# Designing a minibinder for a DMP19-domain protein

This site sets hydrophobic side chains beside carboxylates, so a binder must shield the former from water without leaving the latter buried and unpaired. The target is the DNA mimic protein DMP19 C-terminal domain-containing protein from Chlorogloea sp. CCALA 695.

Target sequence: MTTWQTLAEQANDKWYNGSLKNKRYTKFIKALPKIEKEAVVLKDLLCLVTNGGFWQWIVNGYCVSIAEVIEVLKQIRKPASIKLLLMLVQIEPYLRKNSEKGDGFEKLVVAAIVDENNPFWDRLDRFSYQFHEFREVWEQEVEAYLATQI

Starting 92-residue minibinder: MSDEEAEEKLRKLAERLHDVGLNQAAIGSIGLEVTDVLYAAGDISEKKAKDLKDFFNLMKVLKSSTPEKAVRRARQLKDFVYYLINKFLYYR

All structures and binding outcomes here are predicted rather than measured. The baseline is the best design so far, initially the starting sequence, and mutations always refer to the binder.

## 1. K69R+Q76R

On binder helix 4, Lys69 contacts target Glu116 and Asn117, while Gln76 lies against target Trp55, Ile113 and Trp121. The design is predicted to bind better and becomes the baseline. Arg69 adds a hydrogen bond to the target's Glu116 backbone, and Arg76 bonds to its Ala112 backbone and pairs with Asp125. Arginine's reach and multiple hydrogen-bond donors probably help, though neither mutation is isolated.

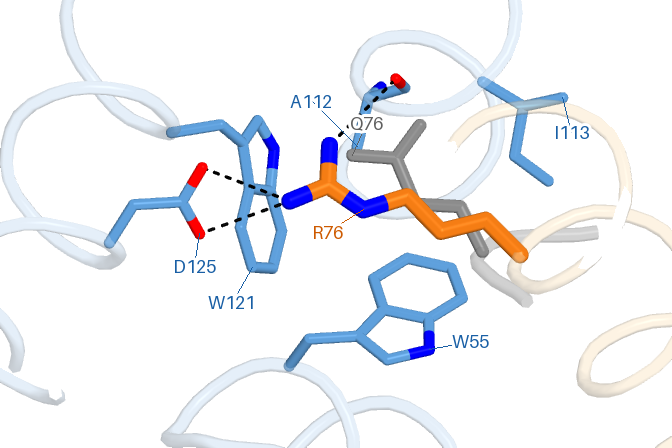
Q76R, with the old side chain gray, the new one orange, and target Trp55, Ala112 and Asp125 blue. In every panel, a dashed line is a polar contact in that particular model; a bond that most other predictions lack is treated as absent in the text.

## 2. A14R+D43E+L62K

Binder Ala14 and Asp43 have no steady target contact, and loop residue Leu62 rests on target Val114. The modelled interface improves, so all three mutations carry forward. Lys62 keeps that packing, and binder Met59 gains contact with target Ile113. Extra positive charge may suit the acidic site, but no new salt bridge supports this.

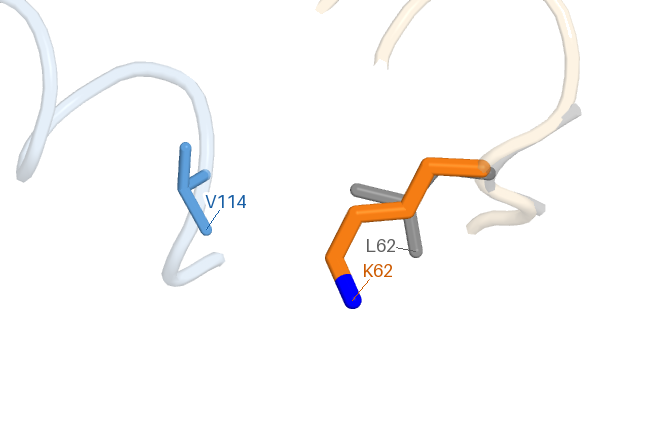
L62K beside target Val114.

## 3. A25E+M59L+R76Q+Y83R

Binder Met59 covers target Ile113 and Val114, Arg76 pairs with target Asp125, Tyr83 meets target Val59, and Ala25 has no steady partner. The calculation disfavors this design. Gln76 loses the salt bridge and the bond to target Ala112, a plausible cause, although Leu59 also loses Val114.

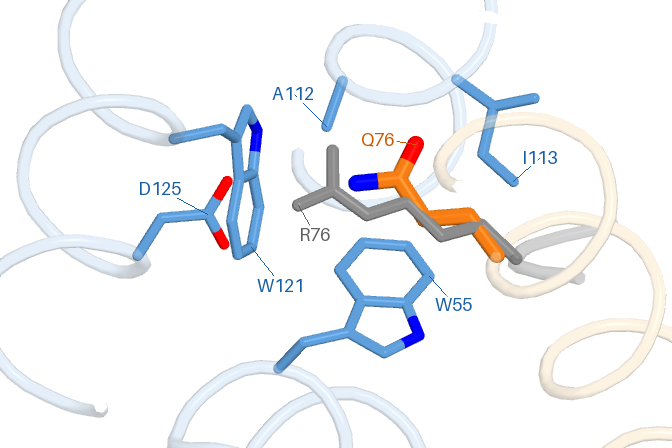
R76Q near target Trp55, Ala112 and Asp125.

## 4. L52I+L58F+R69M+R75S

Binder Arg69 engages target Glu116 and Asn117, Leu58 grazes target Val114, and Leu52 and Arg75 lack steady contacts. Predicted binding is about unchanged, and the baseline stays. Met69 retains only the packing on Glu116, while binder Arg73 gains a salt bridge to that glutamate, perhaps compensating.

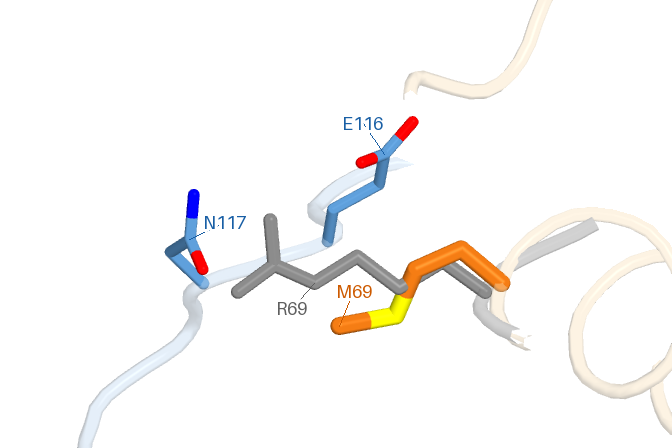
R69M beside target Glu116 and Asn117.

## 5. S65H+R73H

Binder loop residue Ser65 hydrogen-bonds to target Glu116 through both backbone and side chain. Arg73, on helix 4, bonds to the target backbone at Ile113 and Val114. The pair is predicted to bind worse. Each histidine keeps only part of this bonding, suggesting that the rings reproduce neither serine's geometry nor arginine's reach.

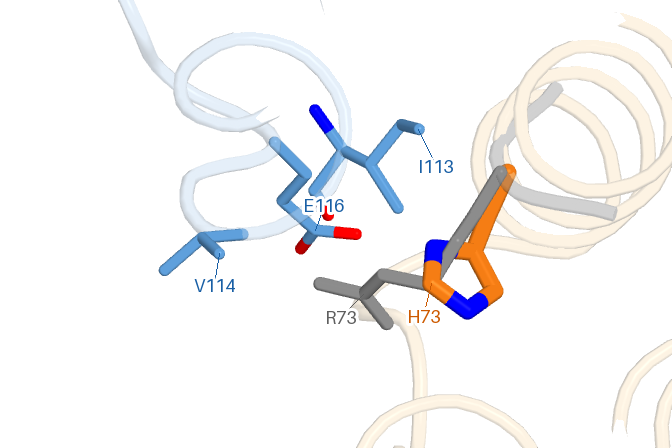
R73H with target Ile113, Val114 and Glu116.

## 6. S65Y+R73L

The same binder residues change, Ser65 at target Glu116 and Arg73 at the target's Ile113 and Val114 backbone. The modelled interface deteriorates sharply. Tyr65 has no steady contact, and Leu73 only brushes Ile113. Losing the hydrogen bonds at both positions may explain why this costs more than the histidines.

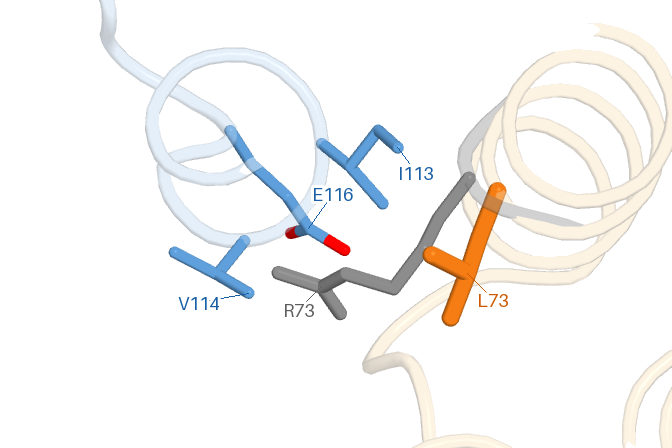
R73L with target Ile113, Val114 and Glu116.

## 7. S65W+Y83D

Binder Ser65 bonds to target Glu116, and Tyr83 on helix 4 covers target Val59. This design is strongly disfavored by the calculation. Trp65 still bonds to Glu116, but Asp83 scarcely reaches target Val59 and Asn60. Trading an aromatic cover for a short carboxylate probably hurts, though tryptophan's bulk may contribute.

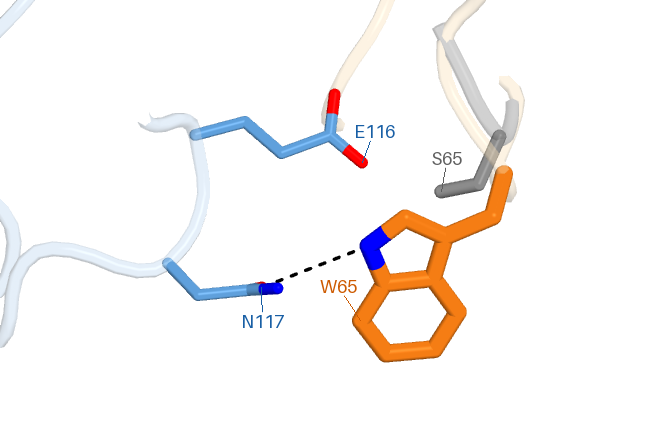
S65W beside target Glu116 and Asn117.

## 8. G28A+M59L+R72K+D79V

On binder helix 4, Asp79 hydrogen-bonds to target Trp55 and Gln56, and Arg72 pairs with target Asp122 and Asp125. Met59 covers target Ile113 and Val114, while Gly28 lacks steady contacts. The calculation favors this design, which becomes the baseline.

Val79 packs against target Trp55, Gln56 and Val59, Lys72 preserves both salt bridges, and Leu59 keeps Ile113. A small hydrophobic residue at 79 plausibly suits this patch better than a charge, but the mutations cannot be credited separately.

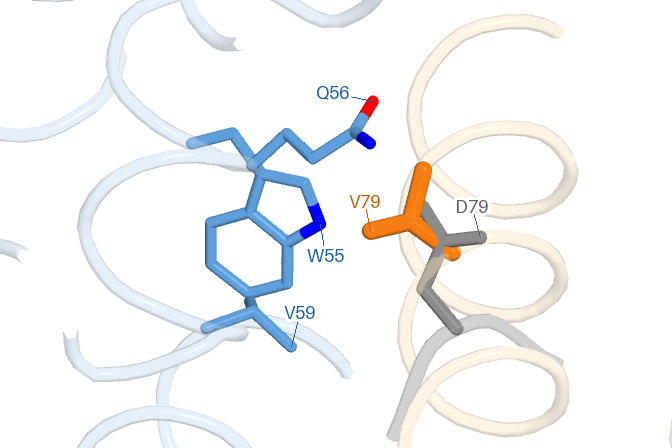
D79V among target Trp55, Gln56 and Val59.

## 9. K48E+K62Y+R69N+V79F

Binder Lys48 and Arg69 pair with target Glu106 and Asp122, respectively. Lys62 meets target Val114, and Val79 sits by target Trp55 and Val59. The design is predicted to bind far worse. Both salt bridges disappear, and Phe79 contacts target Gly52 instead of Val59. Lost positive charge and an oversized ring are both possible causes.

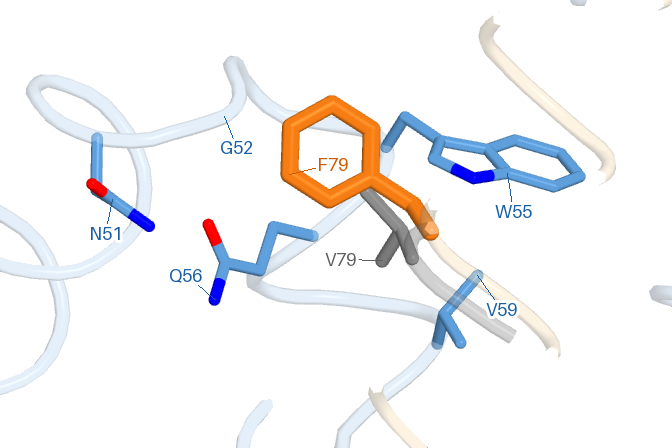
V79F among target Gly52, Trp55, Gln56 and Val59.

## 10. R69L+R76L+L84A+Y91W

Binder Arg69 and Arg76 pair with target Asp122 and Asp125, Leu84 grazes target Glu106, and Tyr91 contacts target Trp15 and Tyr62. The modelled interface deteriorates greatly. Leu76 packs among target Trp55, Ala112, Ile113 and Trp121, and Trp91 keeps its neighbours. Hydrophobic contact apparently cannot repay the lost salt bridges.

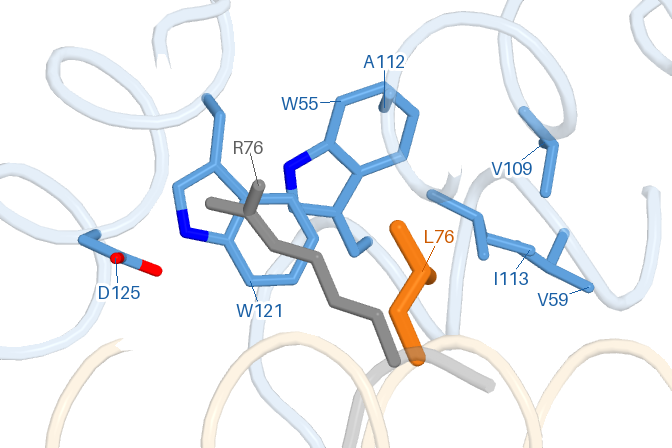
R76L among target Trp55, Ile113, Trp121 and Asp125.

## 11. K62M+R69Q+Y83V

Binder Lys62 touches target Val114, Arg69 engages target Glu116 and Asp122, and Tyr83 covers target Val59 and Asn60. The calculation heavily disfavors the combination. Val83 retains both partners, but Met62 hardly reaches Val114 and Gln69 loses the salt bridge. Reduced positive charge may matter, as may the smaller side chain at 83.

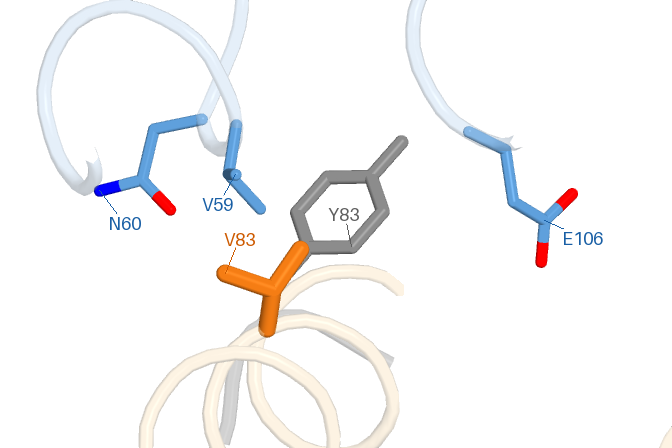
Y83V near target Val59, Asn60 and Glu106.

## 12. L59F+S64A+R73Y+R76K

Binder Leu59 touches target Ile113, and Ser64 bonds to target Glu116. Arg73 holds the target backbone nearby, while Arg76 pairs with target Asp125. Predicted binding is far worse, and the binder cannot be placed reliably. Losing Arg73's hydrogen bonds would fit designs 5 and 6, but there are no dependable contacts to check.

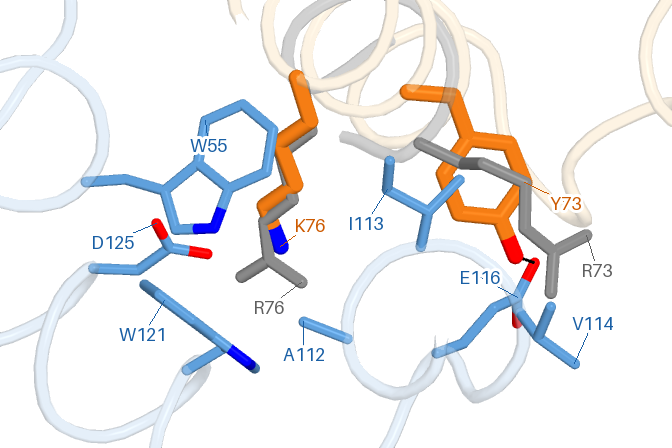
R76K+R73Y with target Trp55, Ile113, Glu116 and Asp125.

## 13. R69K+R76M+V79D

Binder Arg69 and Arg76 form salt bridges with target Asp122 and Asp125, and Val79 covers target Trp55, Gln56 and Val59. The design is predicted to bind much worse. Both bridges vanish, although Met76 finds hydrophobic neighbours, and Asp79 only hydrogen-bonds to Gln56. Charge pairing and packing probably suffer together.

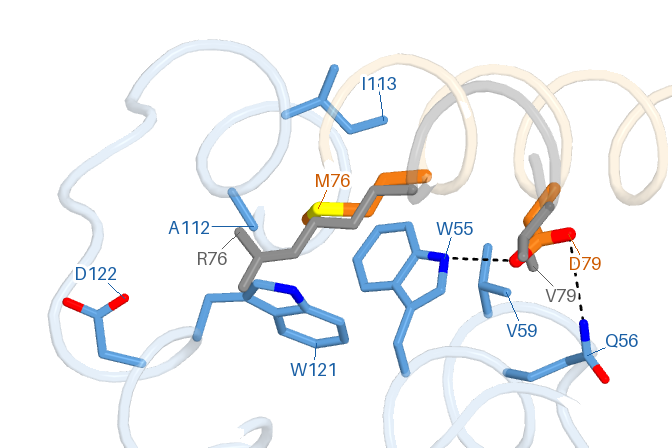
R76M+V79D among target Trp55, Gln56, Val59 and Trp121.

## 14. K72L+F80L

On binder helix 4, Lys72 bridges target Asp122 and Asp125, while Phe80 lies across target Val109, Val110 and Ile113. The modelled interface deteriorates severely. Leu72 touches Asp125 without balancing its charge, and Leu80 no longer reaches Val110. Either loss could be responsible.

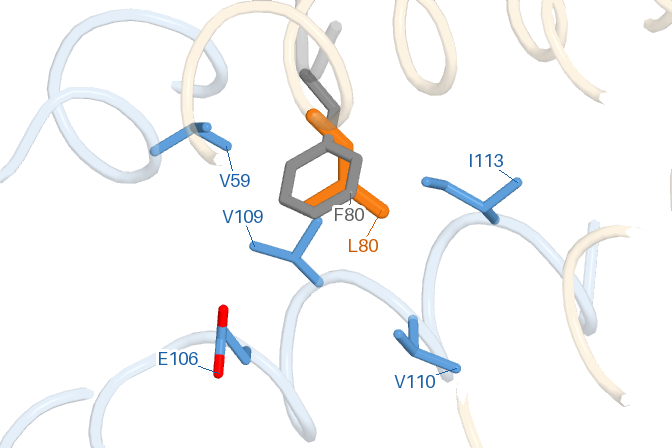
F80L against target Val109, Val110 and Ile113.

## 15. L59M+K62E+L77V+Y83L

Binder Leu59 and Leu77 contact target Ile113, Lys62 meets target Val114, and Tyr83 covers target Val59 and Asn60. The calculation strongly disfavors this design and finds no trustworthy binding arrangement. Repulsion between Glu62 and the acidic target, or reduced packing at 77 and 83, can only be conjectured.

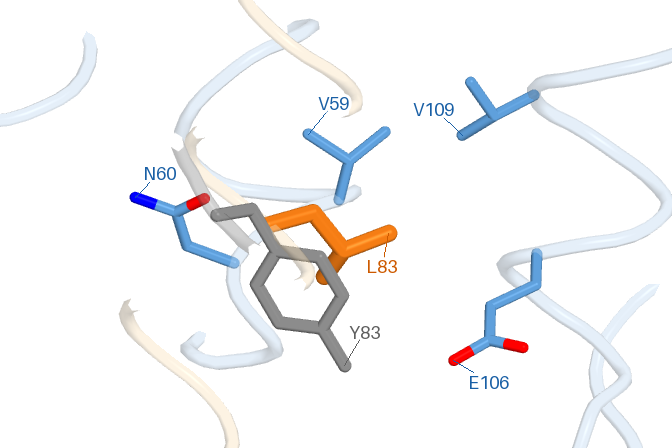
Y83L near target Val59, Asn60 and Val109.

## 16. K62Q+R76M+Y83H

Binder Lys62 rests on target Val114, Arg76 pairs with target Asp125, and Tyr83 lies over target Val59 and Asn60. Predicted binding worsens greatly. Gln62 gains a hydrogen bond to the Val114 backbone, and His83 bonds to target Val59 and Glu106, but Met76 cannot form a salt bridge. The added bonds seem not to offset the lost charges.

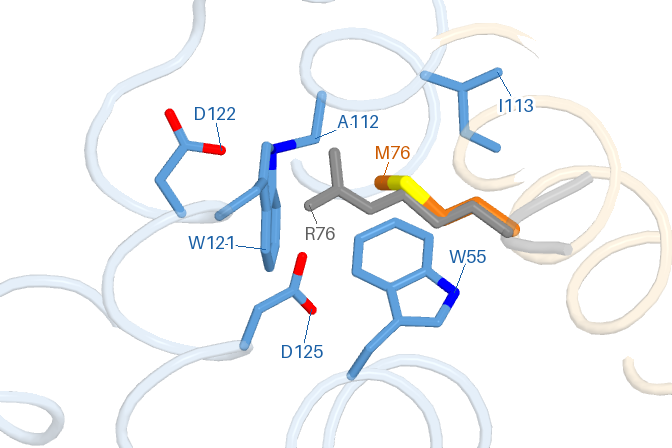
R76M among target Trp55, Trp121 and Asp125.

## 17. F80Y+Y91R

Binder Phe80 covers target Val109, Val110 and Ile113, and Tyr91 in the terminal loop contacts target Trp15 and Tyr62. The modelled interface holds roughly level, so the baseline stays. Tyr80 loses Val110 but hydrogen-bonds to target Glu106, while Arg91 has no steady partner. Both mutations may be tolerated, or their effects may cancel.

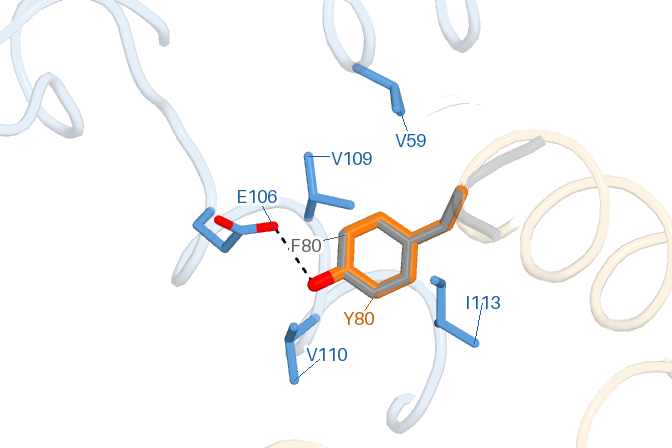
F80Y near target Glu106, Val109, Val110 and Ile113.

## What this target wants from a binder

Design 8 is the best overall, with a confidently modelled interface and far better predicted binding than the start. It carries A14R+G28A+D43E+M59L+L62K+K69R+R72K+Q76R+D79V.

Final sequence: MSDEEAEEKLRKLRERLHDVGLNQAAIASIGLEVTDVLYAAGEISEKKAKDLKDFFNLLKVKKSSTPERAVKRARRLKVFVYYLINKFLYYR

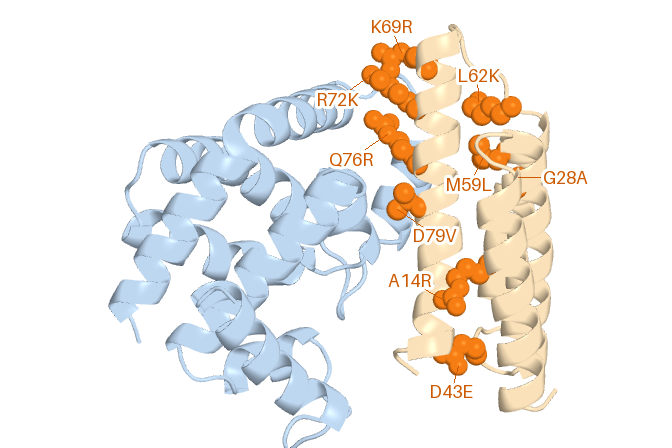
The final complex, with the target pale blue, the binder pale orange and mutated side chains as orange spheres.

The predictions favor a hydrophobic centre carried by binder helices 3 and 4. Phe55, Leu58, Leu59, Leu77 and an aromatic residue at 80 cover the target's Val109, Val110, Ile113 and Val114 patch. A compact Val79 and a broad Tyr83 extend the cover over target Trp55 and Val59.

Around this centre, they favor positive charges and hydrogen-bond donors. Binder Arg76 and a basic residue at 72 meet target Asp125, with the latter also reaching Asp122. Arg73 holds the target backbone at Ile113 and Val114, Ser65 bonds to target Glu116, and Lys48 pairs with target Glu106. The best design also keeps Lys62 and Arg69, although methionine at 69 is tolerated in one combination.

The calculation disfavors designs that remove the charge at 72 or 76, replace Arg73 or Tyr83, put a ring at 65, or add carboxylates at the interface. These preferences are inferred from combined mutations, and the most repeated lesson is that extra packing at 76 does not appear to replace its salt bridge.